# Mutating an antibody Fv against a Methylomonas cytoplasmic protein

Target, a cytoplasmic protein from Methylomonas: MKPEDLQKLVTLPMPYGKYKGRVIADLPSHYLNWFAREGFPGGELGRLLALMQEMDHNGLKPLLDPLRQAKLFK

Starting Fv, with heavy (HC) and light (LC) chains each numbered sequentially: VH: QVQLVESGAEVKKPGSSVKVSCKASGGSISNYVISWVRQAPGRGLEWMGRFAVFSGKPNYAQNFPGRVTITADKSTSTVYMELRSLTSDDTAVYYCAREESPSGLDVWGQGTMVTVSS VL: AIRMTQSPSTLSASVGDRVTITCRASQTIDDVLAWYQQKPGKAPKLLIYDANKLESGVPSRFSGSGSGTEFTLTISSLQPDDFATYYCQQDYGTSPATFGQGTRLEIK

Computed backbone of the complex, before any changes:
Amino acid sequence: MKPEDLQKLVTLPMPYGKYKGRVIADLPSHYLNWFAREGFPGGELGRLLALMQEMDHNGLKPLLDPLRQAKLFK
Amino acid sequence: QVQLVESGAEVKKPGSSVKVSCKASGGSISNYVISWVRQAPGRGLEWMGRFAVFSGKPNYAQNFPGRVTITADKSTSTVYMELRSLTSDDTAVYYCAREESPSGLDVWGQGTMVTVSS
Amino acid sequence: AIRMTQSPSTLSASVGDRVTITCRASQTIDDVLAWYQQKPGKAPKLLIYDANKLESGVPSRFSGSGSGTEFTLTISSLQPDDFATYYCQQDYGTSPATFGQGTRLEIK
């Protein structure tokens, strides 16, 4: 996990698929779990989807709330 | 809208192999899961396996042990299903179908008839 | 593998009837169930996903219900276009996907 990955979860949109344009942190749990079953794409997108799925599965999604507010300060 | 177009009908001898293609037109399959489903004449639907194009990960039904290979070519938006060691029991229509999310198979190819006879 | 059993195998009905087709899973599949319609010589068409959600473009007379192991497809007022074979399908967890054996809906 790279330090900037958590910030990217709350800023980067899904680039394709059923939820194109939705920020990765806002993707539905069933969609993240589908990737976990089918495998994650390669590269940065796959790493971020895997991180988000792990956080969501472990109930850690609220840890992202300060990062959403911090991006408003930038 | 995406259409899936399959290769033409095939007549095969027992013991041979068949490779059916499934090409997306009007869109890309690079972010989808493609399943293969077959249907023997007068029979029900039988799931054979799937290929997650975005991860390159296949998954196969247990009743085709070692006989099915599903692959993809992202550059041509084409998925392939190869069935080996054919018998007359493999005579069926072979469909490809896509899944864009875990919501079912929403786009289907037209089907490819494969007839296995001596 | 998770076995899916549909009932009845064949159903005769008239235009305007309300019909119900059931699908039973050998173990819980939560709500991960789809319904398909298939007409002779044609590919199946997705009607219902996630047990009770209507696919885009499917008439509202189709509905699905159930969860766990028992599921139903209902057509509230049968139309001529609805005479076809119907299949349920599960895709739960890491198990292989499986279809029910089908229900043929015939004109009475």

All structures and binding outcomes here are computed predictions, and none comes from an assay.

## Trial 1: HC R50H + HC F54M + LC D91W

In the starting design, HC R50 forms a salt bridge with target E38, and LC D91 with target R37. HC F54 lies against target W34, F35, E38 and G39. With all three replaced, predicted affinity is roughly maintained, and the starting design remains the current lead.

HC H50 hydrogen-bonds to target E38, HC M54 shifts to target P41, and LC W91 makes no lasting contact. New contacts elsewhere, with target K18 and Y19, may offset the lost salt bridges.

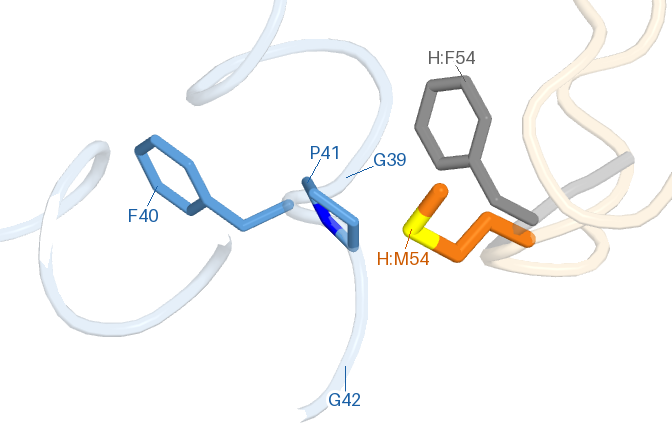
HC F54M near target G39, F40 and P41, with the old binder overlaid on the new pose (old side chain gray, new orange, target blue). In every panel, a dashed line is a polar contact in that particular model; the text follows the consensus of the predictions, so the two can differ.

## Trial 2: HC S101K + HC P102L

HC S101 rests against target K18 and Y31, and HC P102 against target H30 and W34. Given lysine and leucine here, predicted binding drops sharply, and the pair is discarded.

The variant cannot be placed reliably on the target. Lysine may repel target K18, and losing proline may loosen CDR-H3.

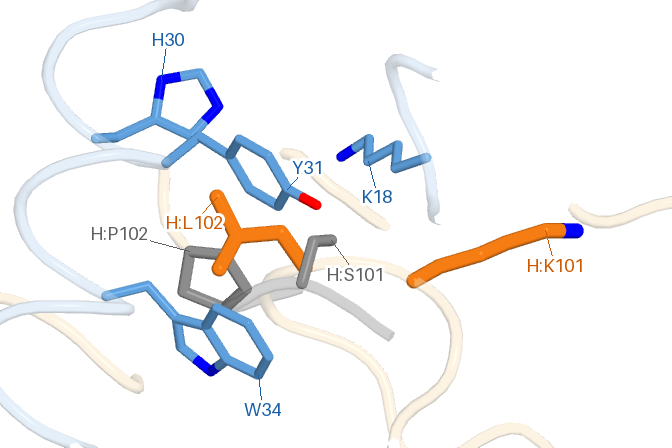
HC S101K + HC P102L with target K18, H30, Y31 and W34.

## Trial 3: HC V33E + HC S55T

HC V33 contacts target W34 and E38, while HC S55 hydrogen-bonds to the target E38 backbone beside G39. The predicted effect of glutamate and threonine is a large reduction in binding, so the current lead stands.

No dependable bound structure emerges. A carboxylate facing target E38 is plausibly repelled, and threonine's extra methyl could crowd the target backbone.

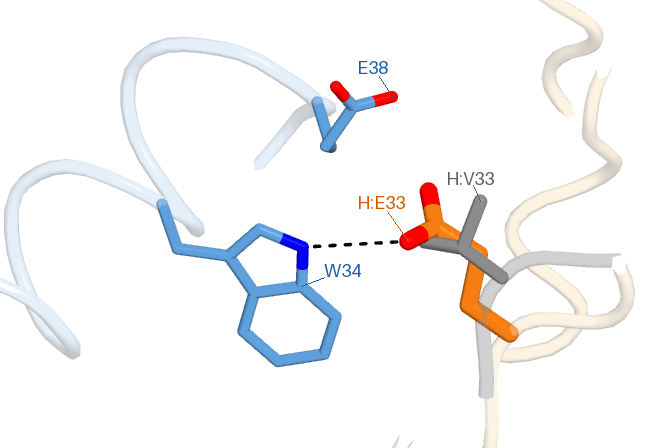
HC V33E with target W34 and E38.

## Trial 4: HC N31S + HC F54E + HC S101R

HC N31 touches target Y16, HC F54 covers the helix end around target W34 and F35, and HC S101 meets target K18 and Y31. Under these mutations, the interface is expected to become much weaker, and none is kept.

The binding mode is uncertain. Likely liabilities are the lost aromatic ring and the like charges placed near target E38 and K18.

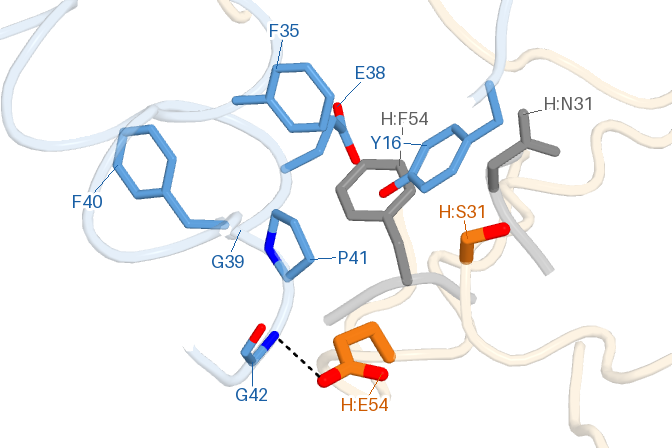
HC F54E + HC N31S with target Y16, F35, E38 and P41.

## Trial 5: HC S55L + HC P102L + LC D91V

HC S55 bonds to the target E38 backbone, HC P102 sits against target H30 and W34, and LC D91 pairs with target R37. The aliphatic replacements are predicted to underperform the current lead by a wide margin and are dropped.

The modelled complex is too uncertain to supply contacts, but leucine and valine cannot reproduce the polar bonds of a hydroxyl or carboxylate.

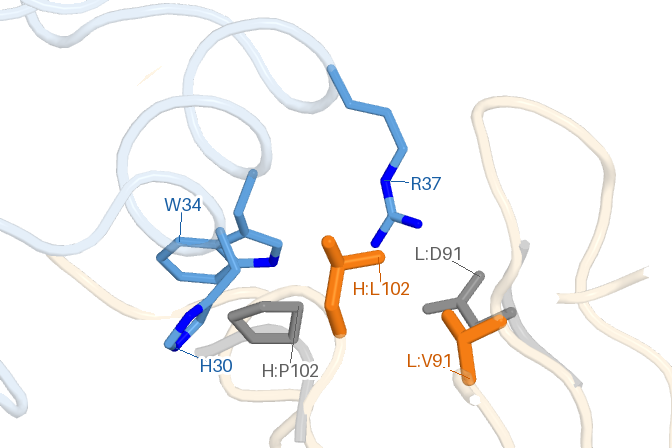
HC P102L + LC D91V overlaid on the earlier design's pose, with target H30, W34 and R37.

## Trial 6: HC E99A + LC T94N

HC E99 packs against and hydrogen-bonds to target W34 and forms a salt bridge with target R37. LC T94 has no persistent contact. With alanine and asparagine, predicted affinity improves, and this variant becomes the current lead.

HC A99 only grazes target W34, as LC N94 does target R37, while HC E100 gains a hydrogen bond to the target K18 backbone. Burying HC E99 may have cost more than its bonds repaid, although neither mutation is tested alone.

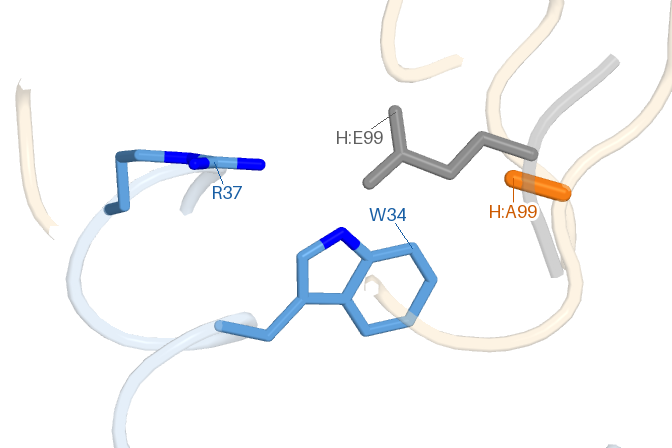
HC E99A with target W34 and R37.

## Trial 7: HC N31S + LC Y49W

HC N31 lies against target Y16, and the framework residue LC Y49 against target K18. Following the change to serine and tryptophan, computed affinity increases, and both mutations enter the current lead.

HC S31 still meets target Y16, but LC W49 has no stable contact. Hydrogen bonds from HC E100 to target K18 and from LC D50 to target H30 disappear. The contacts do not explain the gain.

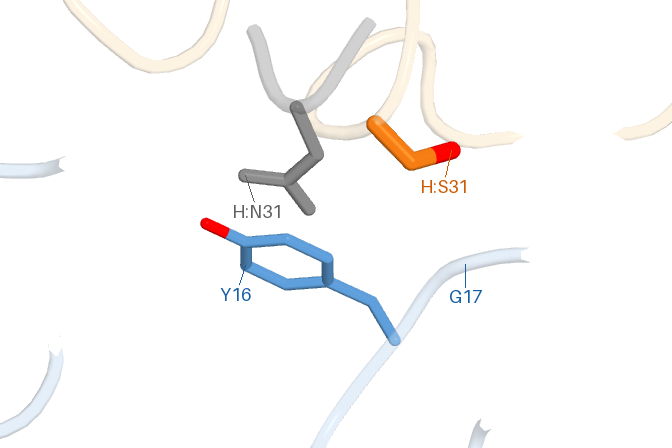
HC N31S with target Y16 and G17.

## Trial 8: HC S31R + HC S55D + LC G93S

HC S31 contacts target Y16, HC S55 bonds to the target E38 backbone, and LC G93 brushes target R37. With these mutations, predicted affinity worsens greatly, leaving the current lead unchanged.

LC S93 gains a backbone hydrogen bond to target R37, but HC D55 and HC K57 no longer bond to the target backbone. Aspartate probably suits this helix end poorly, since it cannot donate a hydrogen bond and brings negative charge near target E38.

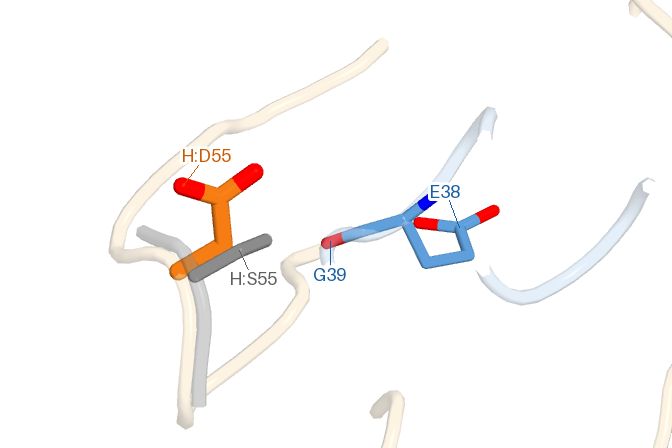
HC S55D near target E38 and G39, with the old binder overlaid on the new pose.

## Trial 9: HC S55G + LC Y92F + LC G93P

HC S55 engages target E38 and G39, while LC Y92 and LC G93 only skim target R37. Given this set, modelled binding drops steeply, and it is not carried forward.

LC P93 rests on target R37, but LC D91 loses its backbone hydrogen bond there. HC G55 retains only a faint contact, with target F40. The missing hydrogen bonds may account for the decline.

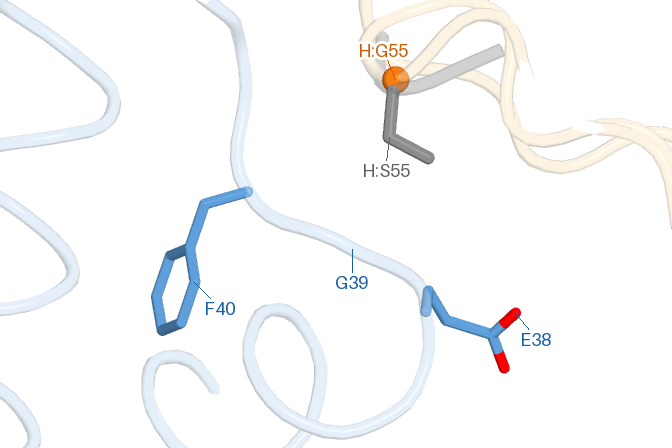
HC S55G with target E38, G39 and F40.

## Trial 10: HC S30N + HC E100Q

HC S30 touches target Y16, and HC E100 touches target G17. The computed effect of the two amides is a reduction in binding, so the current lead is retained.

HC Q100 stays on target G17, whereas HC N30 disengages. Losing that Y16 contact, or the negative charge near target K18, may outweigh new LC contacts with target K18 and H30.

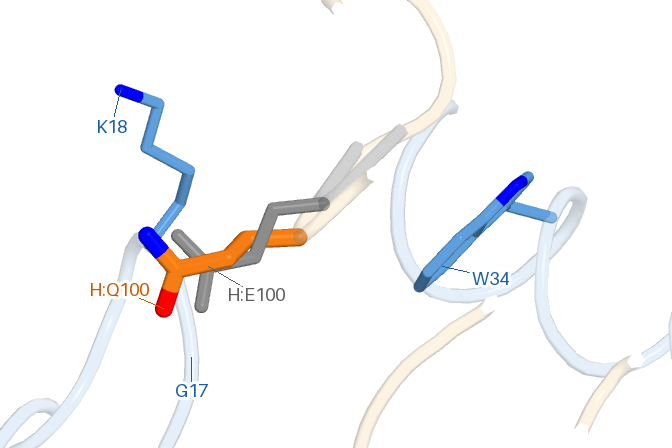
HC E100Q with target G17, K18 and W34.

## Trial 11: HC K57Q + HC S103P

HC K57 hydrogen-bonds to the target R37 backbone, and HC S103 lightly touches target K18. With glutamine and proline, the interface is predicted to weaken, and the pair is set aside.

HC Q57 leans on target E38 without the backbone bond, HC P103 makes no steady contact, and HC P102 leaves target H30. Glutamine may lack the necessary reach, and a second proline may distort CDR-H3.

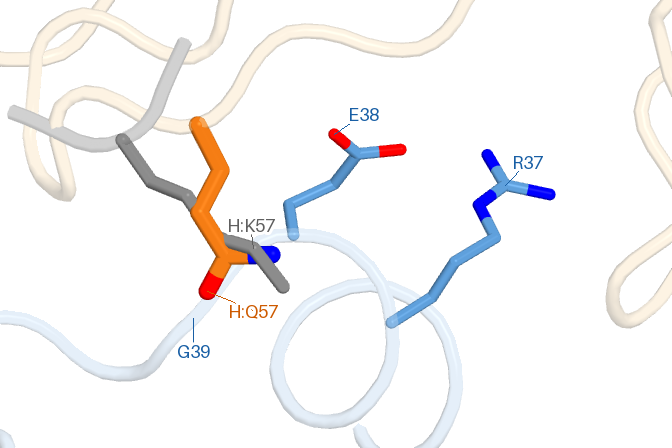
HC K57Q with target R37, E38 and G39.

## Trial 12: HC S30V + HC R50Y

HC S30 contacts target Y16, and HC R50 pairs with target E38 while lying near the positive target R37. The valine and tyrosine variant underperforms the current lead in predicted binding and is dropped.

HC Y50 hydrogen-bonds to target E38, but HC V33 and HC A52 lose contact with that residue, and HC V30 scarcely reaches target Y16. Relieving the charge repulsion apparently does not make up for the lost salt bridge and looser packing.

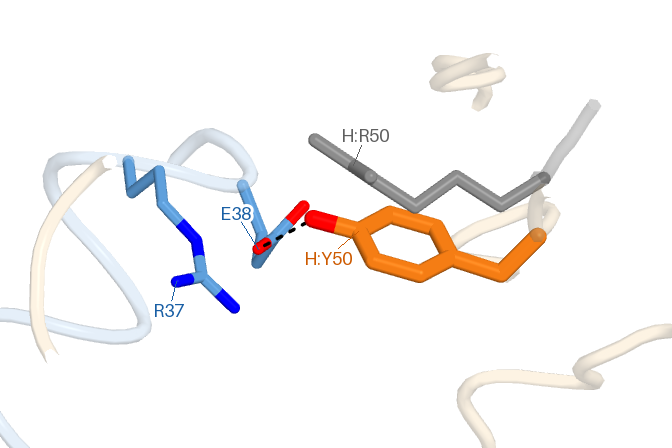
HC R50Y with target R37 and E38.

## Trial 13: HC Y32N + HC E100Q + LC A97M

HC E100 lies against target G17, while neither HC Y32 nor LC A97 consistently touches the target. With all three mutated, predicted affinity is about the same, and the current lead stays.

HC Q100 keeps the G17 contact, and the other new residues remain off the target. HC D106 gains a salt bridge with target K18 and LC V32 reaches target H30, perhaps balancing the separation of HC V33 from target E38.

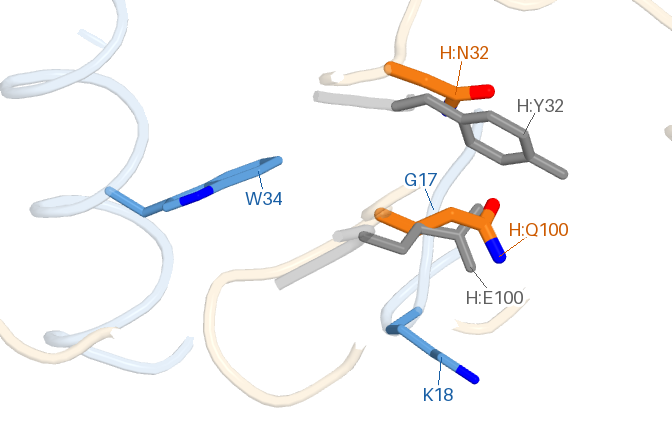
HC E100Q + HC Y32N with target G17, K18 and W34.

## Trial 14: HC S31F + HC P102I

HC S31 meets target Y16, and HC P102 fits against target H30 and W34. Given these larger hydrophobic residues, predicted binding falls sharply, and neither is kept.

HC F31 spreads across target M14, Y16, G17, F35, P41 and L45. HC I102 exchanges proline's packing for a backbone hydrogen bond to target W34. The broader contact may disturb the fit, or fail to compensate for the lost proline.

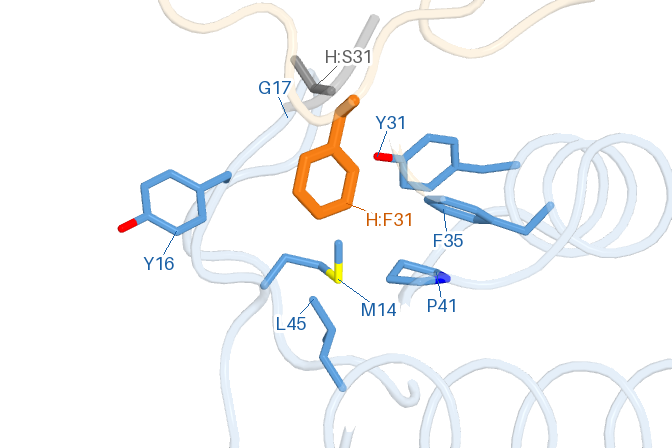
HC S31F with target M14, Y16, F35, P41 and L45.

## Trial 15: HC S101I + LC N94V

HC S101 contacts target K18, and LC N94 grazes target R37. The predicted effect of isoleucine and valine is a large loss of binding, so the current lead holds.

HC I101 reaches target K18, Y19 and Y31, while LC V94 remains marginal. HC P102 loses target H30, and HC V33 loses target E38, suggesting that bulk at HC 101 displaces other contacts.

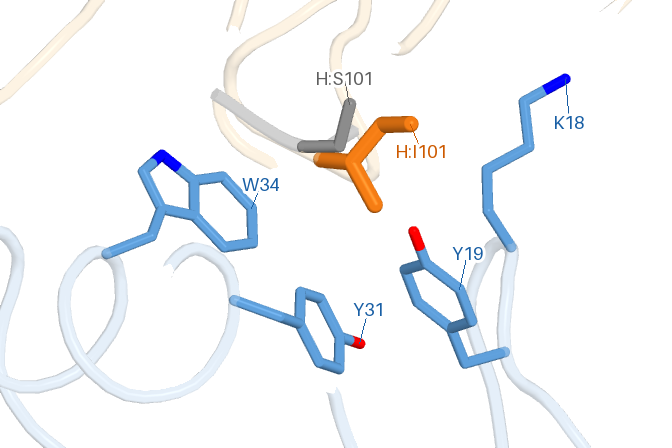
HC S101I with target K18, Y19, Y31 and W34.

## Trial 16: HC S31N + HC Y32N + LC A97M

HC S31, which rests on target Y16, reverts to asparagine. HC Y32 and LC A97 have no sustained target contact. Under these mutations, the interface is predicted to strengthen, and the variant becomes the current lead.

HC N31 keeps the Y16 contact, while HC N32 and LC M97 stay off the target. Elsewhere, HC S103 hydrogen-bonds to target H30, LC V32 packs against that histidine, and HC R50 meets target R37. The benefit may be indirect, through loop positioning. Trial 13 shares HC Y32N + LC A97M without a predicted gain, so restoring HC N31, retaining HC E100, or both appear to matter.

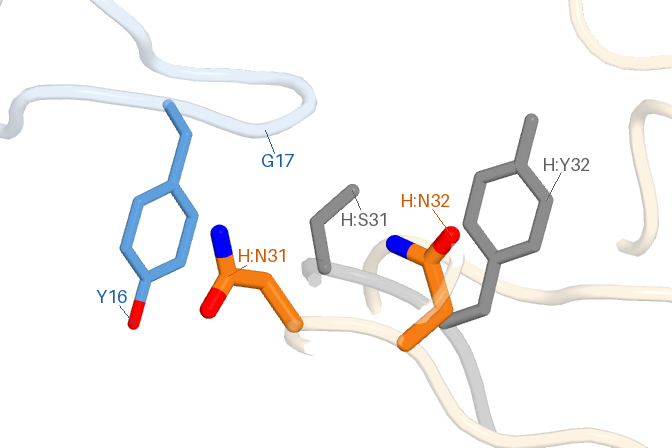
HC S31N + HC Y32N with target Y16 and G17.

## Trial 17: HC E100Y + HC D106F

HC E100 contacts target G17, and HC D106 just reaches target K18. The aromatic pair is predicted to fall far short of the current lead and is discarded.

Both rings lie against target K18, and HC S103 loses its hydrogen bond to target H30. Removing acidic residues near a lysine probably costs more than the added packing returns.

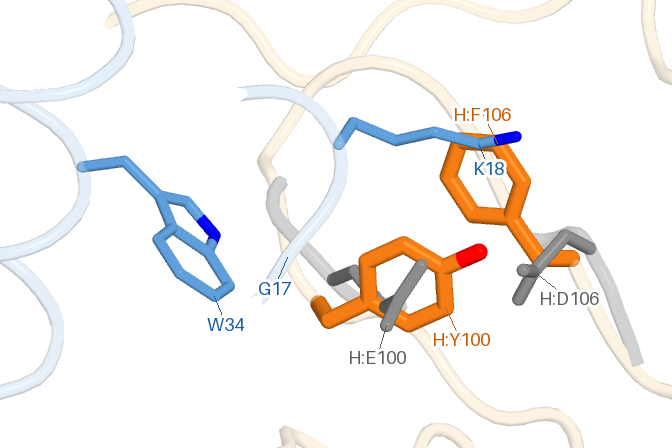
HC E100Y + HC D106F with target G17, K18 and W34.

## Trial 18: HC S55K + LC D50G + LC D91S

HC S55 bonds to the target E38 backbone, LC D50 hydrogen-bonds to target Y19 and H30, and LC D91 pairs with target R37. Following these mutations, computed affinity decreases greatly, and the current lead is kept.

No reliable binding mode is found, plausibly because polar anchors across the site are removed together.

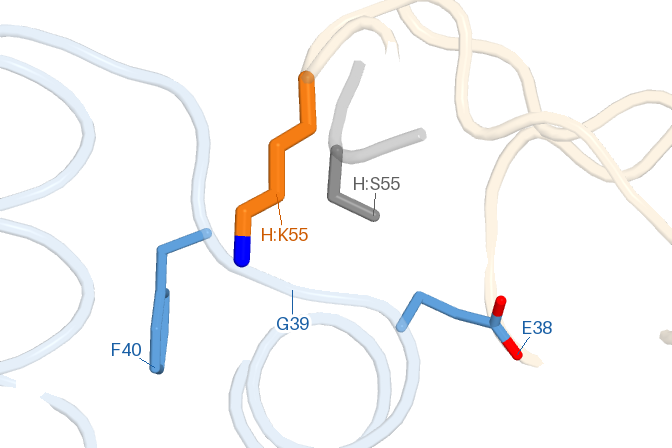
HC S55K with target E38, G39 and F40.

## Final design: HC Y32N + HC E99A + LC Y49W + LC T94N + LC A97M

The best design overall comes from trial 16: VH: QVQLVESGAEVKKPGSSVKVSCKASGGSISNNVISWVRQAPGRGLEWMGRFAVFSGKPNYAQNFPGRVTITADKSTSTVYMELRSLTSDDTAVYYCARAESPSGLDVWGQGTMVTVSS VL: AIRMTQSPSTLSASVGDRVTITCRASQTIDDVLAWYQQKPGKAPKLLIWDANKLESGVPSRFSGSGSGTEFTLTISSLQPDDFATYYCQQDYGNSPMTFGQGTRLEIK

It accumulates the mutations of trials 6, 7 and 16, with HC 31 back at its original asparagine. Predicted binding is far better than at the start, and the modelled interface carries moderate confidence.

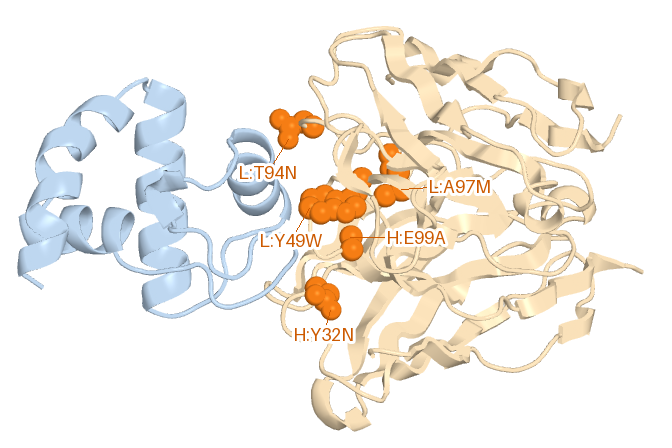
The final complex, with the target pale blue, the binder pale orange, and side chains that differ from the start as orange spheres.

## What the predictions favor

At the helix end spanning target W34 to G39, the predictions favor hydrophobic packing from HC V33, A52 and F54, with hydrogen-bond donors at HC S55 and K57 addressing the target backbone. HC R50 and LC D91 complement the charges of target E38 and R37, although trial 1 shows that they and HC F54 can be replaced together at little predicted cost.

Around target K18, Y19, H30 and Y31, the favored CDR-H3 has a small HC S101, a rigid HC P102 and a hydrogen-bonding HC S103. LC V32 and W49 add packing, LC D50 supplies hydrogen bonds, and LC E55 pairs with target K18. HC N31 covers target Y16. Alanine at HC 99 and the noncontacting HC N32 and LC M97 accompany predicted gains, though only in combinations.

The predictions disfavor acids facing target E38, bulky or positive residues at HC 101, and aromatic replacement of the acids near target K18. Every variant altering HC S55, S101 or P102 is predicted to bind far worse, always with other mutations present. Preserving backbone hydrogen bonds and loop shape appears more useful here than adding contact area with larger side chains.